The target is the C-terminal specificity domain-containing protein of the bacterial Type ISP restriction-modification enzyme LlaBIII, or possibly one domain of it. Its site combines helices and loops, with hydrophobic side chains lying among charged ones. The binder is a nanobody, numbered sequentially along its chain. All structures and binding effects here are computed, so experiments might show something different.

Target sequence: MLHSPSYREKYKEFLKIDFPRVPYPTIETFWQLVELGSQLRQIHLLESPVVTEYITSYPVDGDNIVDKPTYKGGKVYINKEQYFDNVPEVAWNFYIGSYQPAQKWLKDRKGRELGFEDILHYQKIIVALTETDRLMREIDKIEF

Starting nanobody: EVQLVESGGGLVQAGGSLRLSCVASGISADEAFMAWYRQPPGNERDWVATIVNNLIIYADSVKGRFTVSRDNAKNTLYLQMNSLEPEDTATYYCWDFLENIWGQGTLVTVSS

Each mutant is compared with the parent, the best design up to that point. At the start, the nanobody's CDR1 meets the target loop around Gly97, its CDR2 covers Leu40, Thr132 and Met136, and its CDR3 lies along the helix running from His121 to Ala128.

The first mutant combines T50R and N53I and is predicted to bind much more weakly. In the parent, CDR2 residue Thr50 grazes the target's His44, while Asn53 sits loosely by Met136 and the Phe94 to Gly97 loop. The mutant cannot be placed reliably, so either the bulky new charge or the loss of the amide could be responsible.

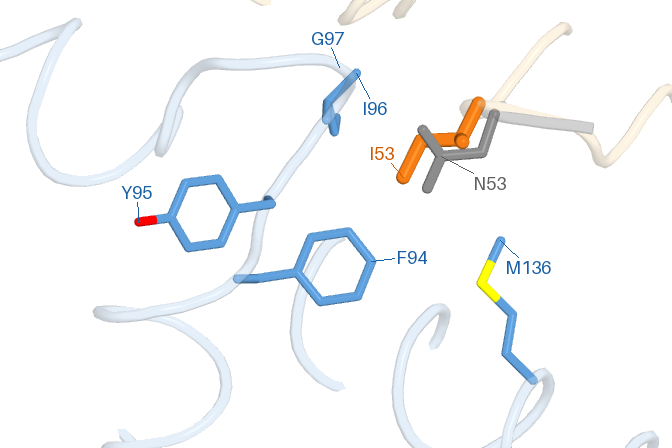
N53I laid onto the parent's pose near target Phe94, Tyr95 and Met136, with the old side chain gray, the new one orange and target residues blue. Only one of the repeated predictions is pictured each time, with dashes for its possible hydrogen bonds; the text follows the consensus of the predictions, so the two can differ.

L55V is predicted to impair binding severely. Leu55 in CDR2 rests on the target's Leu40, Met136 and Ile139. Valine is also hydrophobic, but it is shorter and probably cannot span this patch; no dependable binding mode emerges.

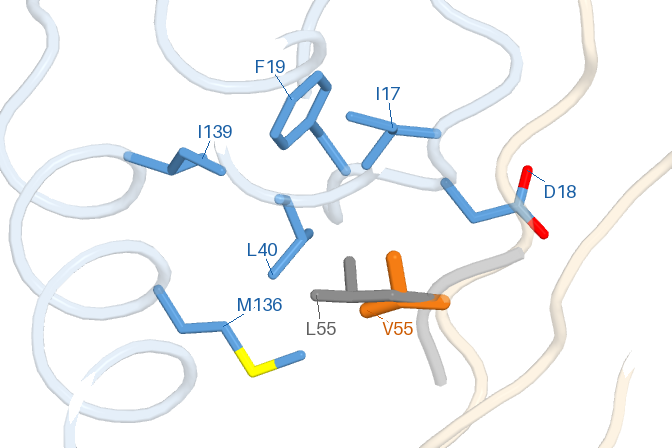
L55V beside target Leu40, Met136 and Ile139.

Together, L98Y and N100Q in CDR3 are predicted to be very harmful. Leu98 contacts the target's Pro101 and Ile125 and makes a backbone hydrogen bond to Trp105, while Asn100 leans on His121. Both replacements are larger, but with the mutant's placement uncertain, neither can be singled out.

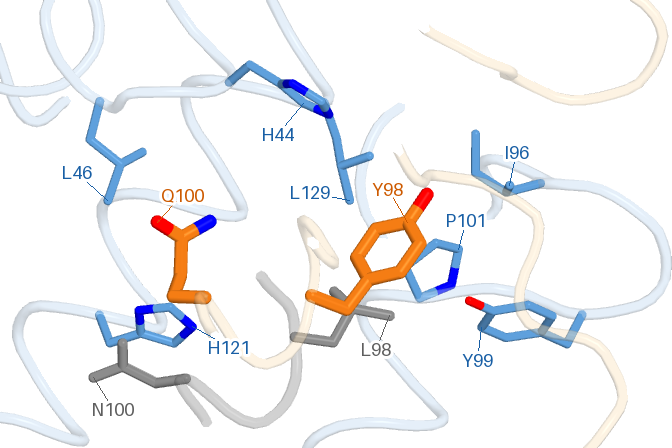
L98Y and N100Q with target Ile96, Pro101, His121 and Leu129.

Pairing D30E with I56P gives far weaker predicted binding. Asp30 in CDR1 hydrogen-bonds to the target's Ser98, and Ile56 in CDR2 skims Lys16 to Asp18. A longer acid might misalign those bonds, or proline might distort the backbone, though there is no trustworthy structure to check.

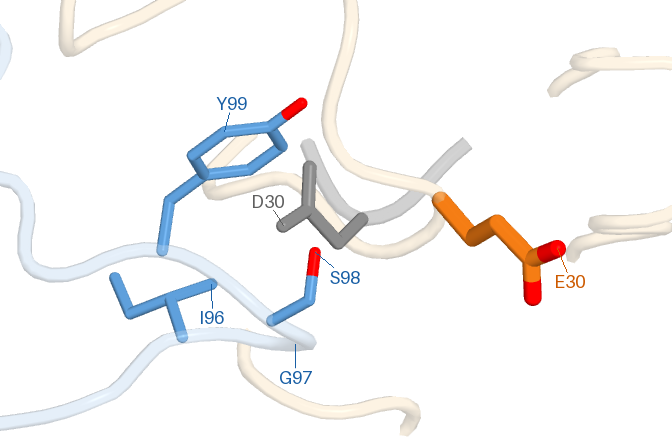
D30E laid onto the parent's pose beside target Gly97, Ser98 and Tyr99.

S28H with V52H is also predicted to impair binding greatly. Ser28 in CDR1 only brushes the target's Tyr99, whereas Val52 in CDR2 sits against Thr132. The mutant finds no settled position, perhaps because a polar ring fits poorly in place of the compact valine, although either edit could contribute.

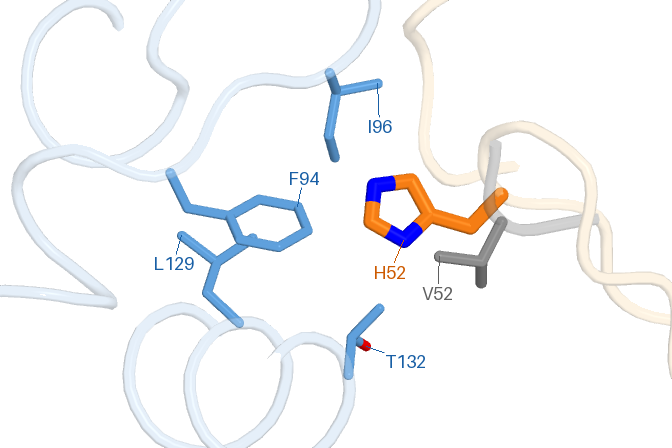
V52H laid onto the parent's pose among target Phe94, Ile96, Leu129 and Thr132.

The A59M mutant is predicted to bind more weakly, and its placement is uncertain. Ala59 in CDR2 has no lasting contact with the target, so the contacts leave this loss unexplained.

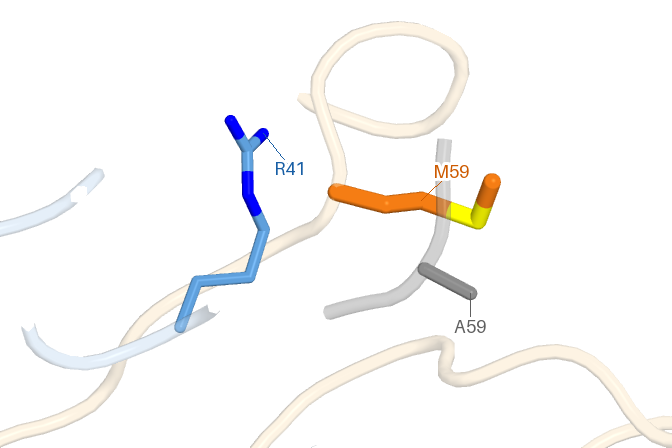
A59M near target Arg41.

Combining N53Q and F97L is predicted to improve binding greatly. Where Asn53 made only glancing contact, the longer Gln53 lies against the target's Phe94 and Met136 and hydrogen-bonds to the backbone of Tyr95. In CDR3, Leu97 gives up the phenylalanine's packing on His121 and Lys124, but keeps Ile125, Ala128 and the backbone hydrogen bond to His121.

Elsewhere, the nanobody's Glu31, Leu55 and Leu98 gain contacts with the target's Gly97, Leu135 and Tyr99 respectively, while Asp30 loses its bonds to Ser98. Better reach in CDR2 and a trimmer fit in CDR3 may both help, but this mutant cannot separate them. It becomes the parent.

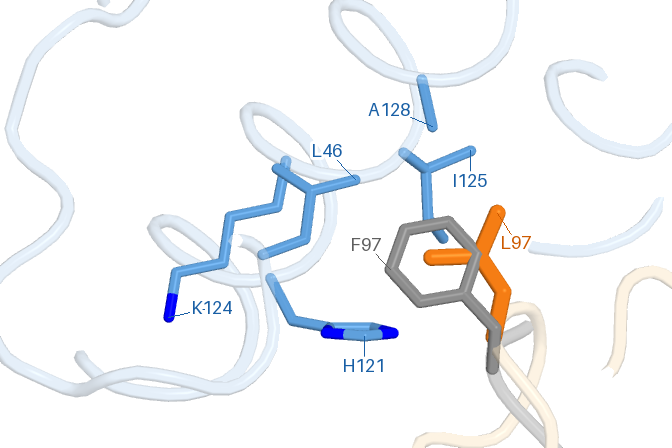
F97L against target His121, Lys124, Ile125 and Ala128.

L97A is predicted to be strongly harmful. Alanine preserves the backbone bond to the target's His121 but loses leucine's contacts with Ile125 and Ala128. The nanobody shifts, gaining contacts at the target's Arg41 and Leu46 and losing others at Thr132 and Leu135. A well-fitted side chain here seems to hold it in register in a way the backbone bond alone cannot.

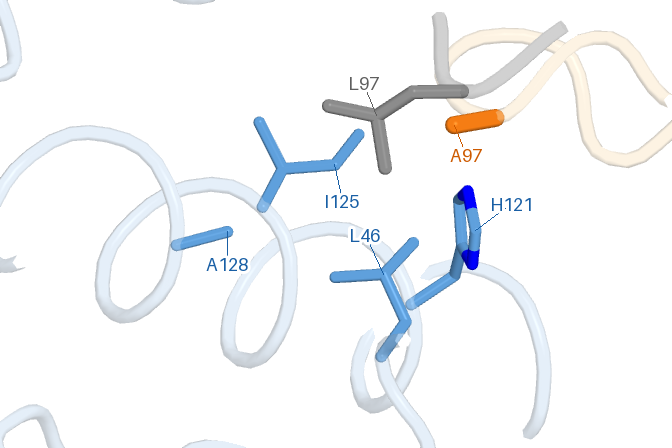
L97A facing target His121, Ile125 and Ala128.

With E31T and L98W, the nanobody is predicted to bind far more weakly. The parent's Glu31 hydrogen-bonds to the target's Ser98 and Tyr99, and its Leu98 nestles among Tyr99, Pro101, Lys104 and Trp105. Threonine may be too short or tryptophan too large, but the mutant yields no reliable complex.

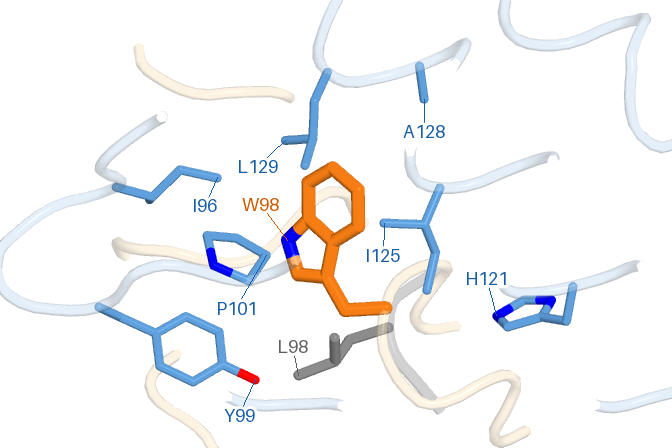
L98W among target Tyr99, Pro101, Ile125 and Leu129.

The CDR1 pair A32T and F33L is predicted to impair binding sharply. Thr32, like the alanine, hardly reaches the target's Ile96. Phe33 rests on Ile96 and Ala128, whereas Leu33 merely grazes Ile96 and Thr132, and the nanobody's Glu31 loses its packing on target Gly97. Losing the ring's broad surface is the likelier cause, although the edits are not tested apart.

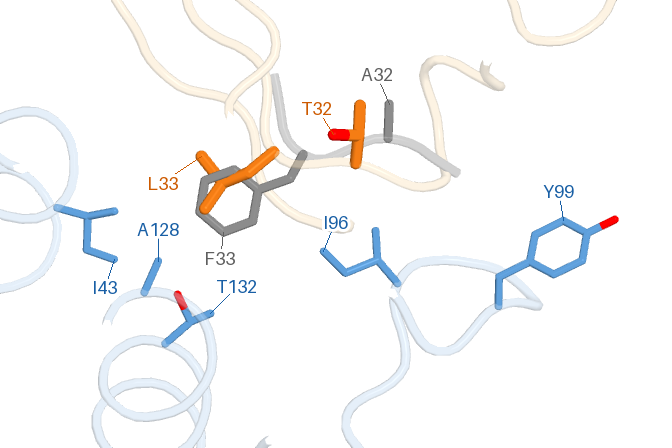
F33L and A32T near target Ile96, Ala128 and Thr132.

The L98F mutant is predicted to bind more tightly. Leucine's packing on the target's Tyr99, Lys104 and Trp105 gives way to phenylalanine's on Ile96, Ile125 and Leu129. The Pro101 contact and the backbone bond to Trp105 remain, while the one to His121 goes. The nanobody's Gln53 also gains Ile96, though Glu31, Phe33 and Val52 each lose some packing.

The plain ring appears to fill this hydrophobic hollow well. The earlier tyrosine and tryptophan add polarity and further bulk, but they came with other edits, so their own effects are uncertain. L98F joins N53Q and F97L in the new parent.

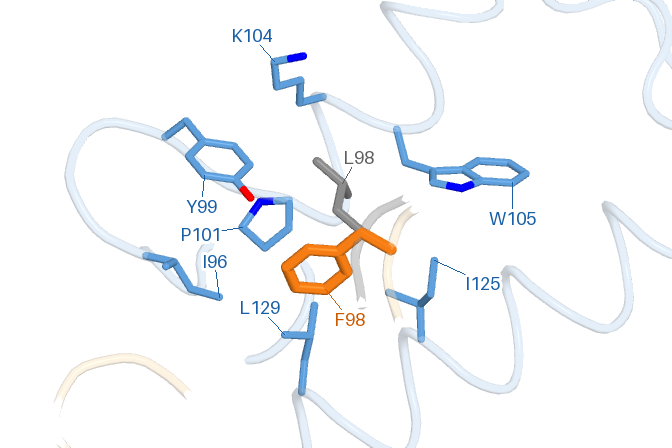
L98F among target Ile96, Pro101, Trp105, Ile125 and Leu129.

F33N plus Q53F is predicted to be very harmful. In the parent, Phe33 covers the target's Ala128, and Gln53 contacts Phe94, Ile96 and Met136 while bonding to the Tyr95 backbone. One edit removes a hydrophobic ring and the other a hydrogen-bonding amide, and either could explain why no convincing complex forms.

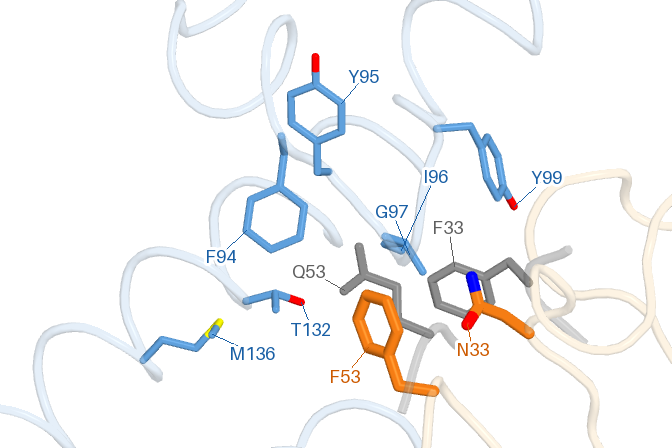
Q53F and F33N with target Phe94, Tyr95, Ile96 and Met136.

Predicted binding is much weaker with V52Y, which leaves the nanobody without a dependable placement. Val52 now only lightly touches the target's Ile96, Thr132 and Met136. Together with the earlier histidine mutant, this suggests that the gap has little room for a ring.

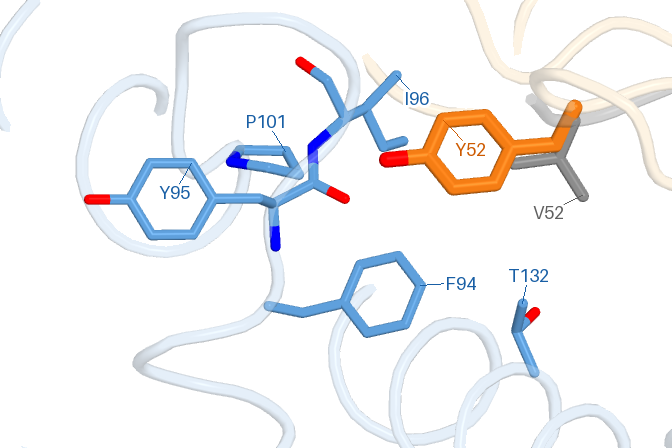
V52Y laid onto the parent's pose near target Phe94, Ile96 and Thr132.

N100Y is predicted to impair binding. Tyrosine keeps asparagine's contact with the target's His121 and adds a hydrogen bond to the Glu47 backbone, while the nanobody's Phe98 gains a backbone bond to His121. These contacts do not account for the decline, and they show that extra hydrogen bonds need not make a better design.

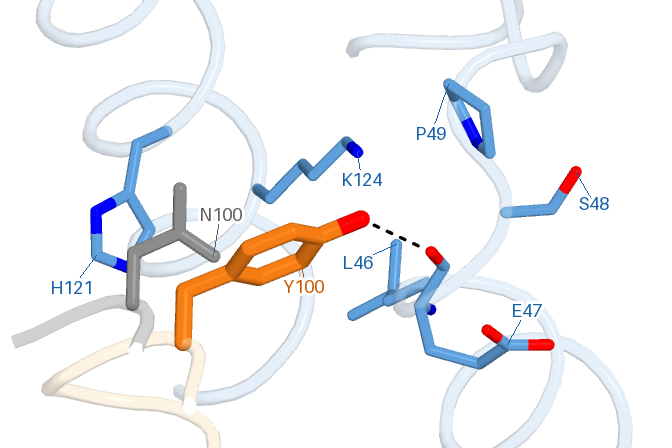
N100Y near target Glu47, His121 and Lys124.

A mutant carrying W95G and F98Y is predicted to bind far more weakly, with no reliable position on the target. The nanobody's Trp95 makes no steady target contact but may support CDR3, which glycine would loosen. Tyrosine could also push a hydroxyl into the hydrophobic hollow that Phe98 occupies. Either change might be the cause.

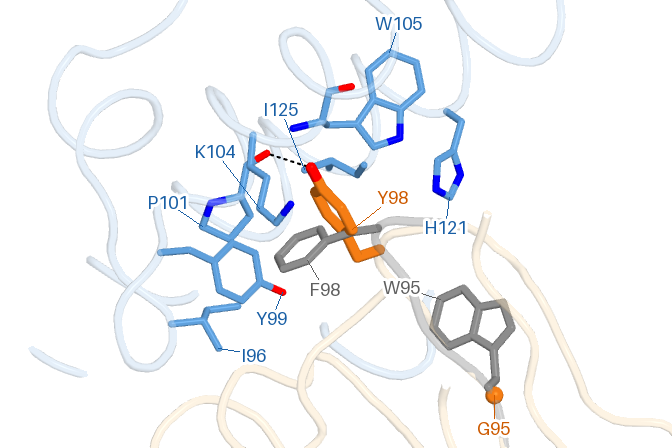
F98Y and W95G with target Ile96, Pro101, Trp105 and Ile125.

L97F, which restores the starting residue, is predicted to be strongly harmful. Leu97 packs against the target's Ile125, while phenylalanine also spreads over His121, Lys124 and Ala128. The nanobody's Phe98 gains a backbone bond to His121, but Phe33 loses Ala128, so the larger ring may crowd its neighbors. Leucine is favored over both a smaller and a larger residue, suggesting that F97L contributed to the earlier gain.

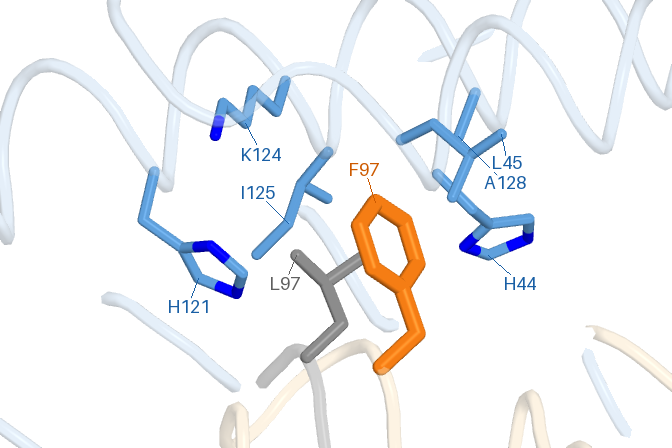
L97F against target His121, Lys124, Ile125 and Ala128.

The best design carries N53Q, F97L and L98F. It is predicted to bind far more tightly than the starting nanobody, although its modelled interface is only moderately certain.

Final nanobody: EVQLVESGGGLVQAGGSLRLSCVASGISADEAFMAWYRQPPGNERDWVATIVQNLIIYADSVKGRFTVSRDNAKNTLYLQMNSLEPEDTATYYCWDLFENIWGQGTLVTVSS

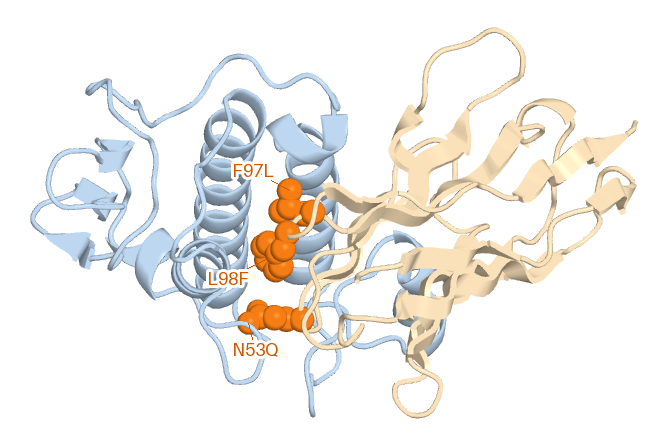
The final complex, with the target pale blue, the nanobody pale orange and the N53Q, F97L and L98F side chains as orange spheres.

For this target, the predictions favor closely fitted hydrophobic side chains in CDR3: a medium-sized leucine at nanobody position 97 against the target's Ile125, and phenylalanine at 98 among Ile96, Pro101, Ile125 and Leu129. Their backbones bond to the target's His121 and Trp105. In CDR2, they favor a compact residue at 52 and leucine's reach at 55, against target Met136.

Gln53, bonding to the target's Tyr95 backbone, and Phe33, covering Ala128, also look worth keeping, though neither is tested alone. Around this core, the nanobody's Asp60 and Glu99 form salt bridges with the target's Arg41 and Arg109, but their importance is untested. The predictions argue against shortening the side chain at 55 or 97, placing a ring at 52, 97 or 100, and putting methionine at 59.